Interviewer: What is the target?

Designer: A methyltransferase small domain-containing protein from a Halobacteriovoraceae bacterium, possibly just one domain. The site is an exposed strand edge beside a helix.

Interviewer: Here is the target sequence: MDYHQPRFYHFSEDSIWLSKKASELSPNACSVLDIGCGSGVVGIETLNRLKSPKELILLEPQVEFLEYIQNNLEFIKRNIEVEIVNQTLERFNPGRKYDLIVSNPPYFNPKESRPSRDINRLKCRTFENLNLFDFVQLAIGHLNPSGEFYFLARQENPDVKKILSELKGFKVIDQFKDVLLLNFVHE

And the starting 66-residue minibinder: MEELLEMLKVFQKHGATVRFKIDAKNIKNIKVEIELDEDEDKDNKELKEAAEKFAKELAKYLAKKR

In silico complex, binder last:
């Protein structure tokens, strides 16, 4: 697939790998939430591999991705409902929960992020101000009781060890190079 | 599109949620909703009307690219 993407963002083999694994392990999911979807590749690829999906929700705080996401909807191979939500995870309040959440969050790297010190604007912030430990806790709040969450993190990210030691239900299920694939299932 | 993106950023700065609802069978048929999140903004009739007008213009723009 030759997805549309902005110059400042490139999907990777990691996105396809995540999508294949999530859909293999949760094949009966009806609803898919892609958190920090970027151009929408993980969400679309995951959805296309499910048995009987009904809807795809693409959560992306950066409005610059909107046109690319819209253009990429042509790669959806299923007759389903799509919702693009321009909002941060912190403020995402959909009034419902999801069967399958996937996320290849673009970066928790302070080096590439320019955090604002303006407290009044933190409420509208992107993922760039969340560490991975807080991110996963917010994400699982949107899961149905039998739902599953699949995400990528770099092996060297210090929050990975903290997640595995301090939070229940998380485990590493695969690895490719220096990237870990983790999941969460309610215990 | 740049002018539309700047206006989306203004709504986002005020905590608004912008939702784009699409049926994958017809990706030209896009419904746009802007939900104002702050109590003061919800009661502001002028802001609510501006959000509704902008959502309509954005939906038209996205549809005509097809």
């Amino acid at each position: 697939m030759d997805y549309h993407q902005p110059r400042f963002y490139h999907f990777s083999e990691d996105s396809i790998w995540l999508s294949k694994k999530a859909s293999e392990l949760s094949p009966n999911a009806c609803s898919v939430l892609d958190i920090g979807c970027g151009s929408g590749v993980v969400g679309i690829e995951t959805l296309n591999r499910l048995k009987s999906p009904k809807e795809l929700i693409l959560l992306e705080p950066q409005v610059e991705f909107l046109e690319y996401i819209q253009n990429n909807l042509e790669f959806i191979k299923r007759n389903i409902e799509v919702e693009i939500v321009n909002q941060t995870l912190e403020r995402f309040n959909p009034g419902r929960k999801y069967d399958l959440i996937v996320s290849n969050p673009p970066y928790f790297n302070p080096k590439e992020s320019r955090p604002s010190r303006d407290i009044n604007r933190l409420k509208c912030r992107t993922f760039e101000n969340l560490n991975l430990f807080d991110f996963v806790q917010l994400a699982i709040g949107h899961l149905n009781p039998s739902g599953e969450f699949y995400f990528l993190a770099r092996q060297e990210n210090p929050d990975v060890k903290k997640i595995l030691s301090e939070l229940k239900g998380f485990k590493v299920i695969d690895q490719f190079k220096d990237v870990l694939l983790l999941n969460f299932v309610h215990e | 599109m740049e002018e539309l993106l700047e206006m989306l950023k203004v709504f986002q700065k005020h905590g608004a949620t912008v939702r784009f609802k699409i049926d994958a069978k017809n990706i030209k048929n896009i419904k746009v909703e802007i939900e104002l999140d702050e109590d003061e903004d919800k009661d502001n009739k002028e802001l609510k009307e501006a959000a509704e007008k902008f959502a309509k213009e954005l939906a038209k723009y996205l549809a005509k690219k097809r």

Designer: Every structure and binding outcome here is computed, not measured. Each mutant is compared with the template, the best design so far.

Interviewer: Should L5Y with K21R bind worse than the template? Binder Leu5 touches target Val63, and Lys21 touches target Glu83.

Designer: No, the prediction is about the same. Tyr5 also reaches target Glu64 and Arg21 forms a salt bridge with target Glu83, without evident benefit.

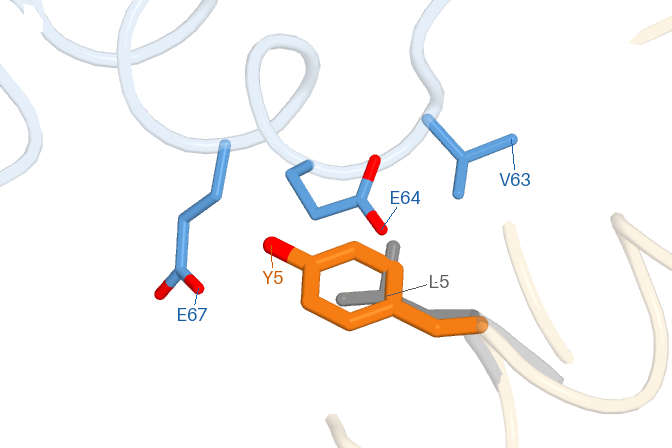
L5Y beside target Val63, Glu64 and Glu67, with the old side chain gray, the new orange and target residues blue. Dashes in these pictures mark polar contacts in a single prediction; a bond that most other predictions lack is treated as absent in the text.

Interviewer: Do T17I, D37E and L62V make a better or worse binder? Thr17 hydrogen-bonds to target Gln87, Leu62 lies against target Gln70, and Asp37 has no steady partner.

Designer: A far worse one, as modelled. Ile17 only grazes the target, and Glu37 and Val62 make no lasting contact. Losing threonine's hydroxyl and leucine's reach may both matter.

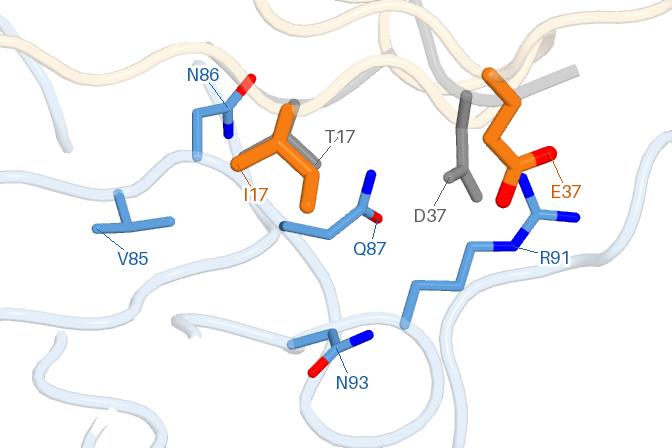
T17I and D37E with target Val85, Gln87 and Arg91.

Interviewer: Would D23N with L62F bind better or worse? Asp23 brushes target Ile80, and Leu62 meets target Gln70.

Designer: Better, by prediction, so this becomes the template. Asn23 hydrogen-bonds to target Glu81, and Phe62 spreads across target Leu66, Glu67 and Gln70. Removing a negative charge near glutamate could help, as could the broad ring.

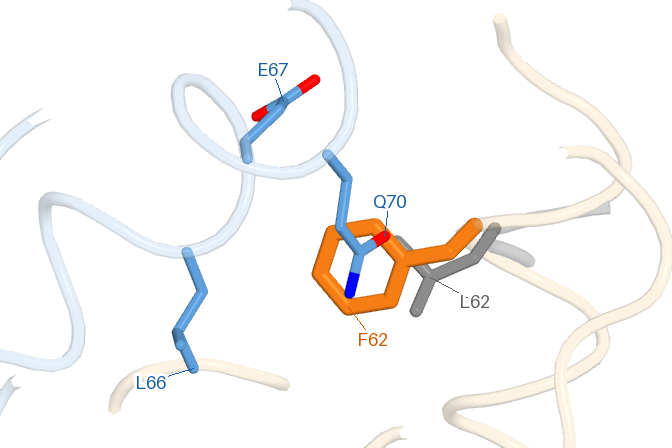
L62F with target Leu66, Glu67 and Gln70.

Interviewer: Should I22L, N23A and Y61L weaken binding? Ile22 contacts target Leu73 and Ile84, while Asn23 and Tyr61 hydrogen-bond to target Glu81 and Glu67 respectively.

Designer: Yes, predicted binding is far worse. Both hydrogen bonds disappear, and Leu22 shifts its packing from target Ile84 to Val82. Any of these could contribute.

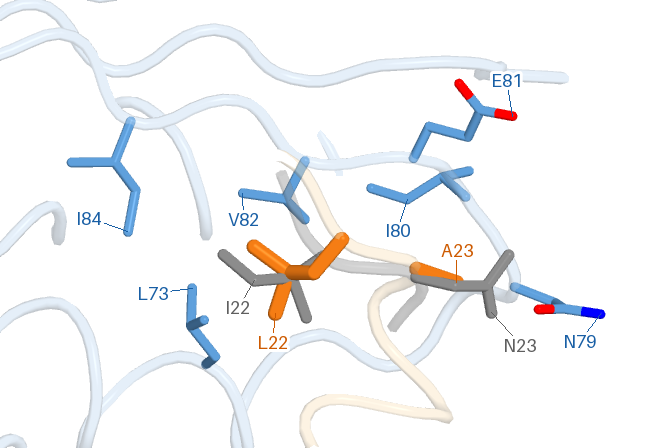
I22L and N23A with target Leu73, Glu81, Val82 and Ile84.

Interviewer: Is the binder better or worse with A16M, I22L and Y61F? Ala16 skims target Asn86 and Gln87; Ile22 and Tyr61 have the partners just described.

Designer: Worse, in the prediction. Met16 hardly engages, Leu22 again leaves target Ile84, and Phe61 has no stable contact. Isoleucine's shape and tyrosine's hydroxyl may matter, though neither is isolated.

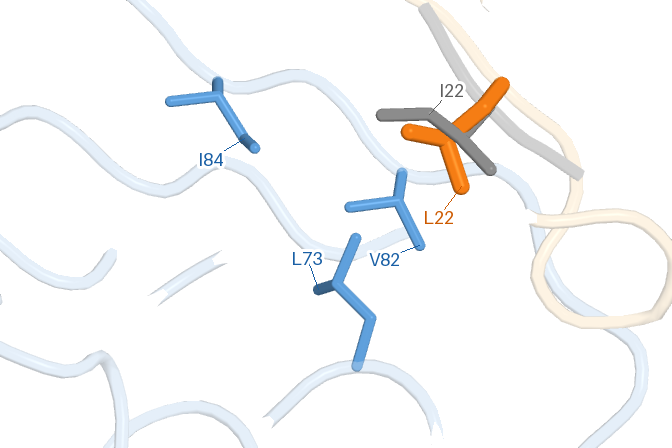
I22L with target Leu73, Val82 and Ile84.

Interviewer: Would the loop mutations G15D, I27F and I30V help or hurt? Gly15 lightly touches target Gln87 and Arg91, Ile27 rests on target Leu73 and Glu74, and Ile30 grazes target Gln70.

Designer: The mutant is expected to bind far worse. Asp15 pairs with target Arg91 and Phe27 keeps the old partners, but binder Lys9 loses target Val63 and Glu64, and binder Ile22 loses target Leu73. Perhaps the bulkier ring displaces its neighbor.

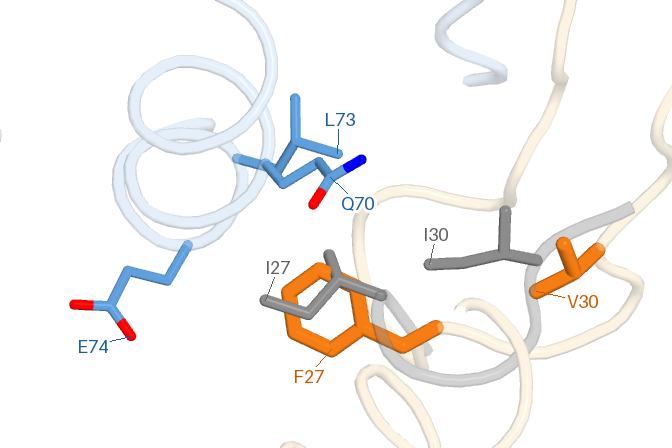
I27F and I30V with target Gln70, Leu73 and Glu74.

Interviewer: Should A24L with Y61M bind worse? Ala24 nestles against target Ile76 and Ile80, bonding to the latter's backbone, and Tyr61 bonds to target Glu67.

Designer: Yes, it is predicted to bind worse, in a different pose. Leu24 now pairs with target Val82, and Met61 lies along the target helix. Leucine may be too large for the original arrangement.

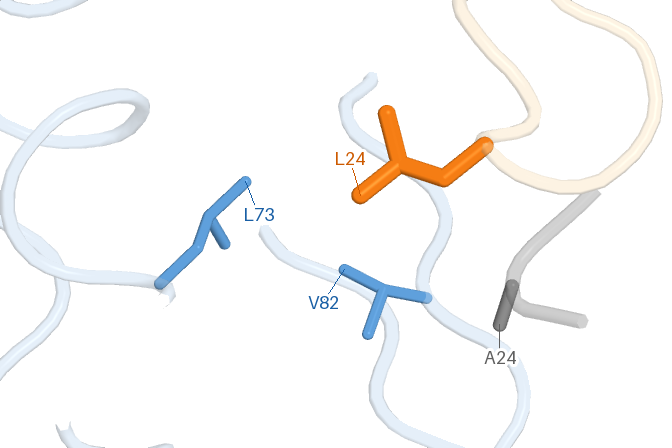
A24L with target Leu73 and Val82, the old binder overlaid on the new pose.

Interviewer: Do V18I and K65L make a better or worse binder? Val18 pairs backbones with target Asn86, while Lys65, in the binder's third helix, has no steady contact in this template.

Designer: A better one, as computed, and both mutations carry forward. Ile18 keeps the backbone bond, and Leu65 settles against target Glu67 and Gln70. Leucine plausibly covers their side-chain carbons, though Ile18 may contribute too.

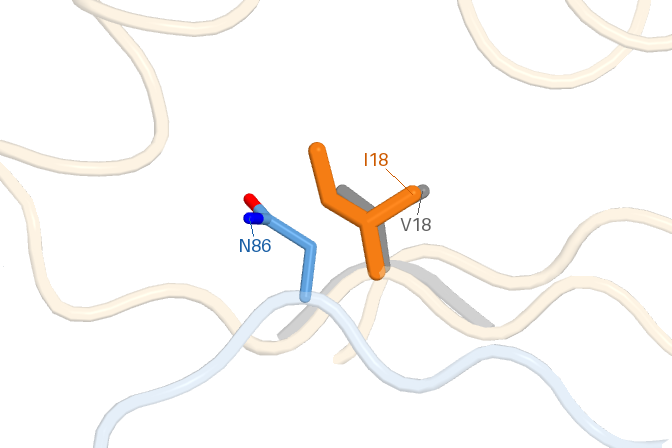
V18I with target Asn86.

Interviewer: Would L5M with K9R bind better or worse? Both first-helix residues touch target Val63, and Lys9 forms a salt bridge with target Glu64.

Designer: Neither; predicted binding is similar. Met5 adds contact with target Glu64, and Arg9 preserves lysine's charge and partners, which probably suffices.

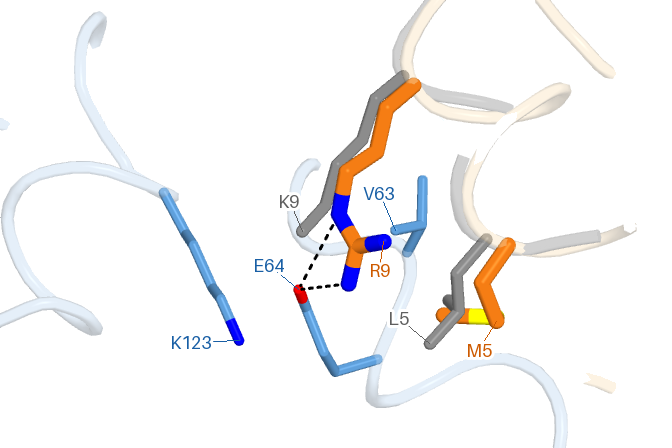
K9R and L5M with target Val63, Glu64 and Lys123.

Interviewer: Should L8A with K25E weaken binding? Leu8 covers target Val63 and Leu66, and Lys25 leans on target Asn79.

Designer: Yes, greatly, in the prediction. Ala8 no longer reaches target Leu66, while Glu25 still touches target Asn79. Lost hydrophobic packing is a plausible cause, but so is the charge reversal.

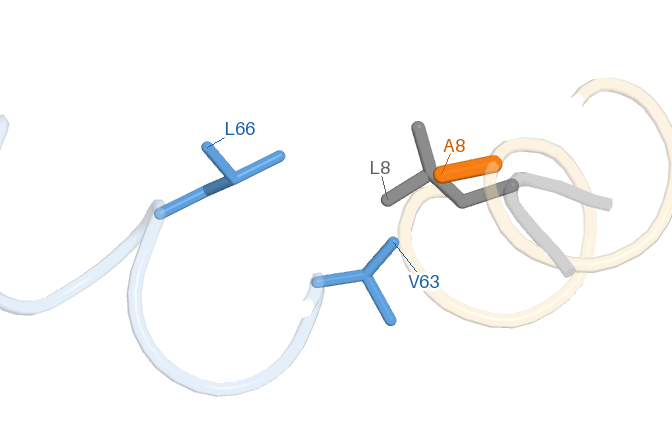
L8A with target Val63 and Leu66.

Interviewer: Is the binder better or worse with K9G, F20N and E38D? Lys9 and Glu38 form salt bridges with target Glu64 and Arg91 respectively, and Phe20 sits on target Leu66 and Ile84.

Designer: Far worse, as modelled. Both bridges vanish, and Asn20 keeps only its backbone bond to target Ile84. A small polar group probably suits that hydrophobic patch poorly, though the effects are entangled.

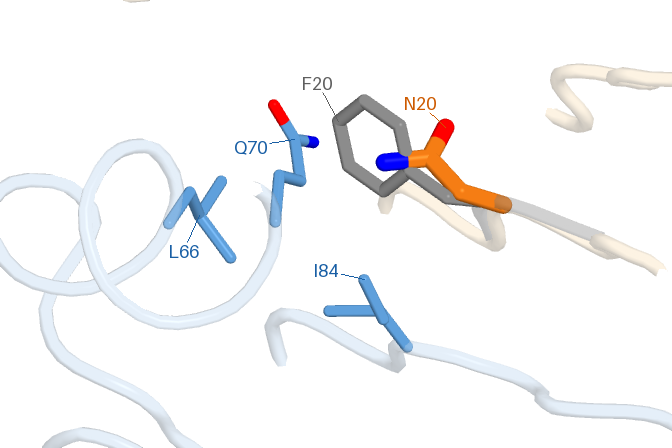
F20N with target Leu66, Gln70 and Ile84.

Interviewer: How would I30V, F62H and R66F compare? Ile30 grazes target Gln70, Phe62 covers the target helix, and binder Arg66 bonds to the backbone of target Gln70 and Asn71.

Designer: Predicted binding is far worse. Val30 stays marginal, His62 disengages, and Phe66 makes just a backbone bond to target Gln70. The smaller, more polar histidine may be unable to replace phenylalanine's packing.

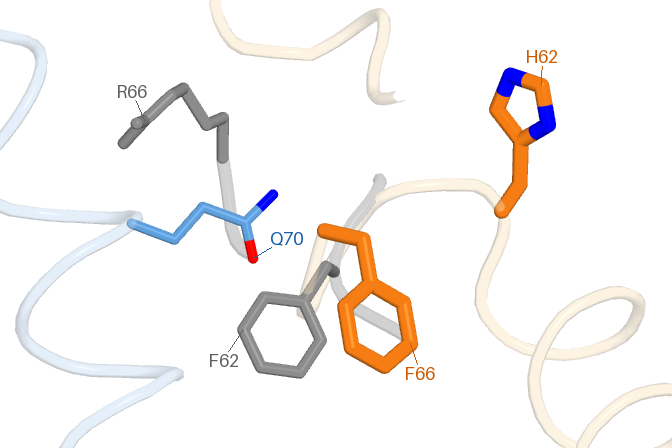
R66F and F62H with target Gln70, the old binder overlaid on the new pose.

Interviewer: Should R19Y with I30F bind worse? Arg19 forms a salt bridge with target Glu83, and Ile30 still brushes target Gln70.

Designer: Yes, worse by prediction. Tyr19 lies on target Glu83 and Val85 without pairing charges, and Phe30 finds no steady partner. The lost bridge or extra loop bulk could be responsible.

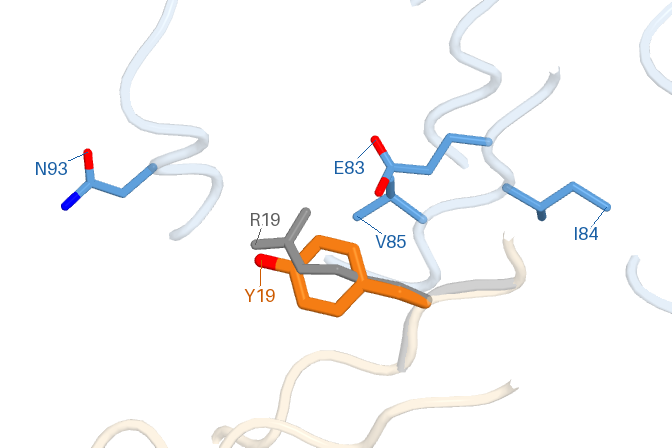
R19Y with target Glu83 and Val85.

Interviewer: Do L65V and R66K make a better or worse binder? Leu65 contacts target Glu67 and Gln70, and Arg66 holds the target backbone at Gln70 and Asn71.

Designer: Neither; it is computed to be comparable. Val65 retains target Glu67, and Lys66 forms a salt bridge with target Glu74, possibly offsetting the lost contacts.

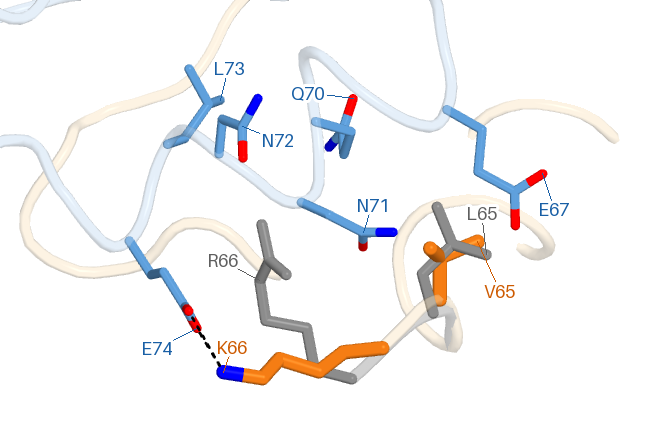
R66K and L65V with target Glu67, Gln70, Asn71 and Glu74.

Interviewer: Would G15S with L65W bind better or worse? Gly15's backbone bonds to target Gln87, and Leu65 rests against target Glu67 and Gln70.

Designer: Far worse, the prediction says. Ser15 bonds to target Arg91 instead, and Trp65 scarcely meets target Glu67. Tryptophan may be too large, although the loop mutation could also matter.

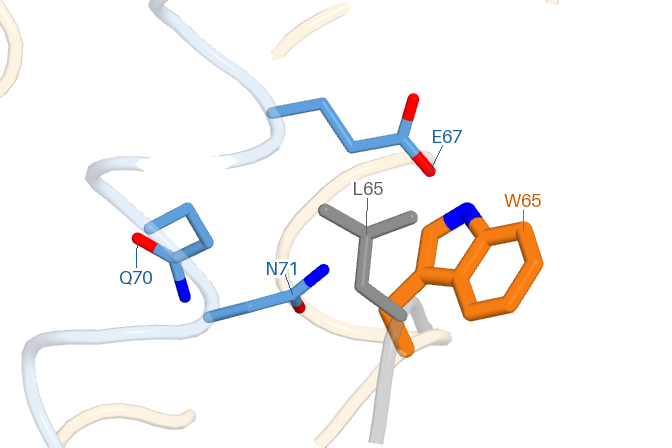
L65W with target Glu67, Gln70 and Asn71.

Interviewer: Should I27L, I30V and R66H weaken binding? Ile27 touches target Gln70, Leu73 and Glu74, Ile30 skims target Gln70, and Arg66 bonds to target Gln70 and Asn71.

Designer: No, this mutant is predicted to bind better and becomes the template. Leu27 and Val30 keep similar contacts. His66 adds packing against target Gln70, to which binder Phe62 gains a backbone bond. A closer fit there may explain it, but no mutation earns sole credit.

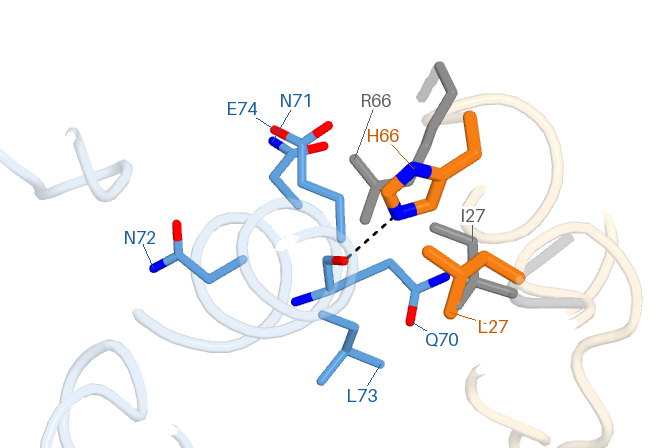
R66H and I27L with target Gln70, Asn71, Leu73 and Glu74.

Interviewer: Is the binder better or worse with L5M, K21R and D39E? Leu5 touches target Val63, Lys21 touches target Glu83, and Asp39 lacks a steady partner.

Designer: Neither, as modelled. Met5 reaches target Glu64, Arg21 forms a salt bridge with target Glu83, and Glu39 stays uninvolved. The additions may be too exposed to water to matter.

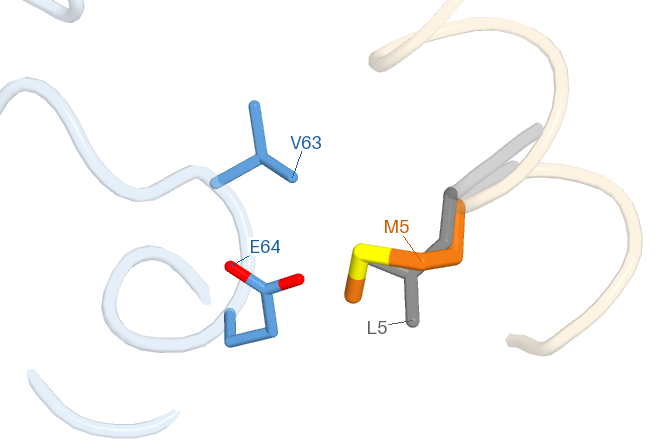
L5M with target Val63 and Glu64.

Interviewer: Would G15Y, K25R and E38R help or hurt? These binder loop positions contact target Gln87, Asn79 and Arg91 respectively.

Designer: Expected binding is about the same. Tyr15 and Arg25 retain those partners, while Arg38 loses the salt bridge. Tyr15 also leans on target Arg91, perhaps compensating.

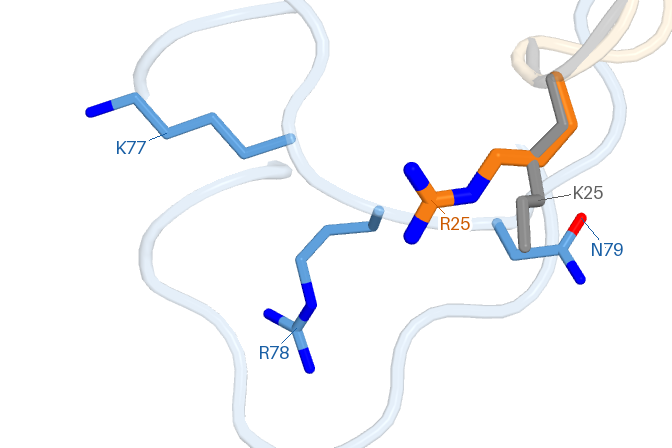
K25R with target Lys77, Arg78 and Asn79.

Interviewer: Which design is best overall?

Designer: The one carrying V18I, D23N, I27L, I30V, L62F, K65L and R66H. It is predicted to bind far better than the start, with a confidently modelled interface.

Its sequence is: MEELLEMLKVFQKHGATIRFKINAKNLKNVKVEIELDEDEDKDNKELKEAAEKFAKELAKYFAKLH

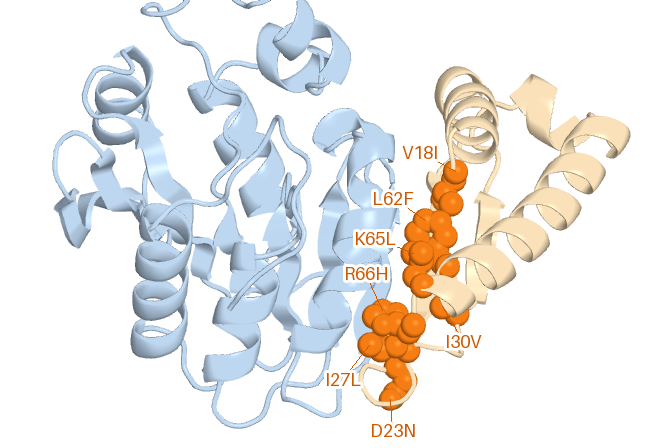
The final complex, with the target pale blue, the binder pale orange and side chains differing from the start as orange spheres.

Interviewer: What does this target want from a binder?

Designer: The predictions favor backbone pairing from binder positions 18, 20, 22 and 24 to target Asn86, Ile84, Val82 and Ile80. Alongside, hydrophobic binder residues Leu8, Phe20, Ile22 and Leu27 cover the patch formed by target Val63, Leu66, Leu73 and Ile84. Around target Gln70, they favor binder Phe62, a modest aliphatic side chain at 65, and His66.

The favored polar partners are a positive residue at binder position 9 for target Glu64, Arg19 for target Glu83, and hydrogen bonds from Thr17, Asn23 and Tyr61 to target Gln87, Glu81 and Glu67.

They disfavor shrinking binder Leu8, polar replacements at 20 or 62, losing Tyr61's hydroxyl, and extra bulk at 24, 27 or 65. Because the mutations come in groups, each single-position preference remains an inference.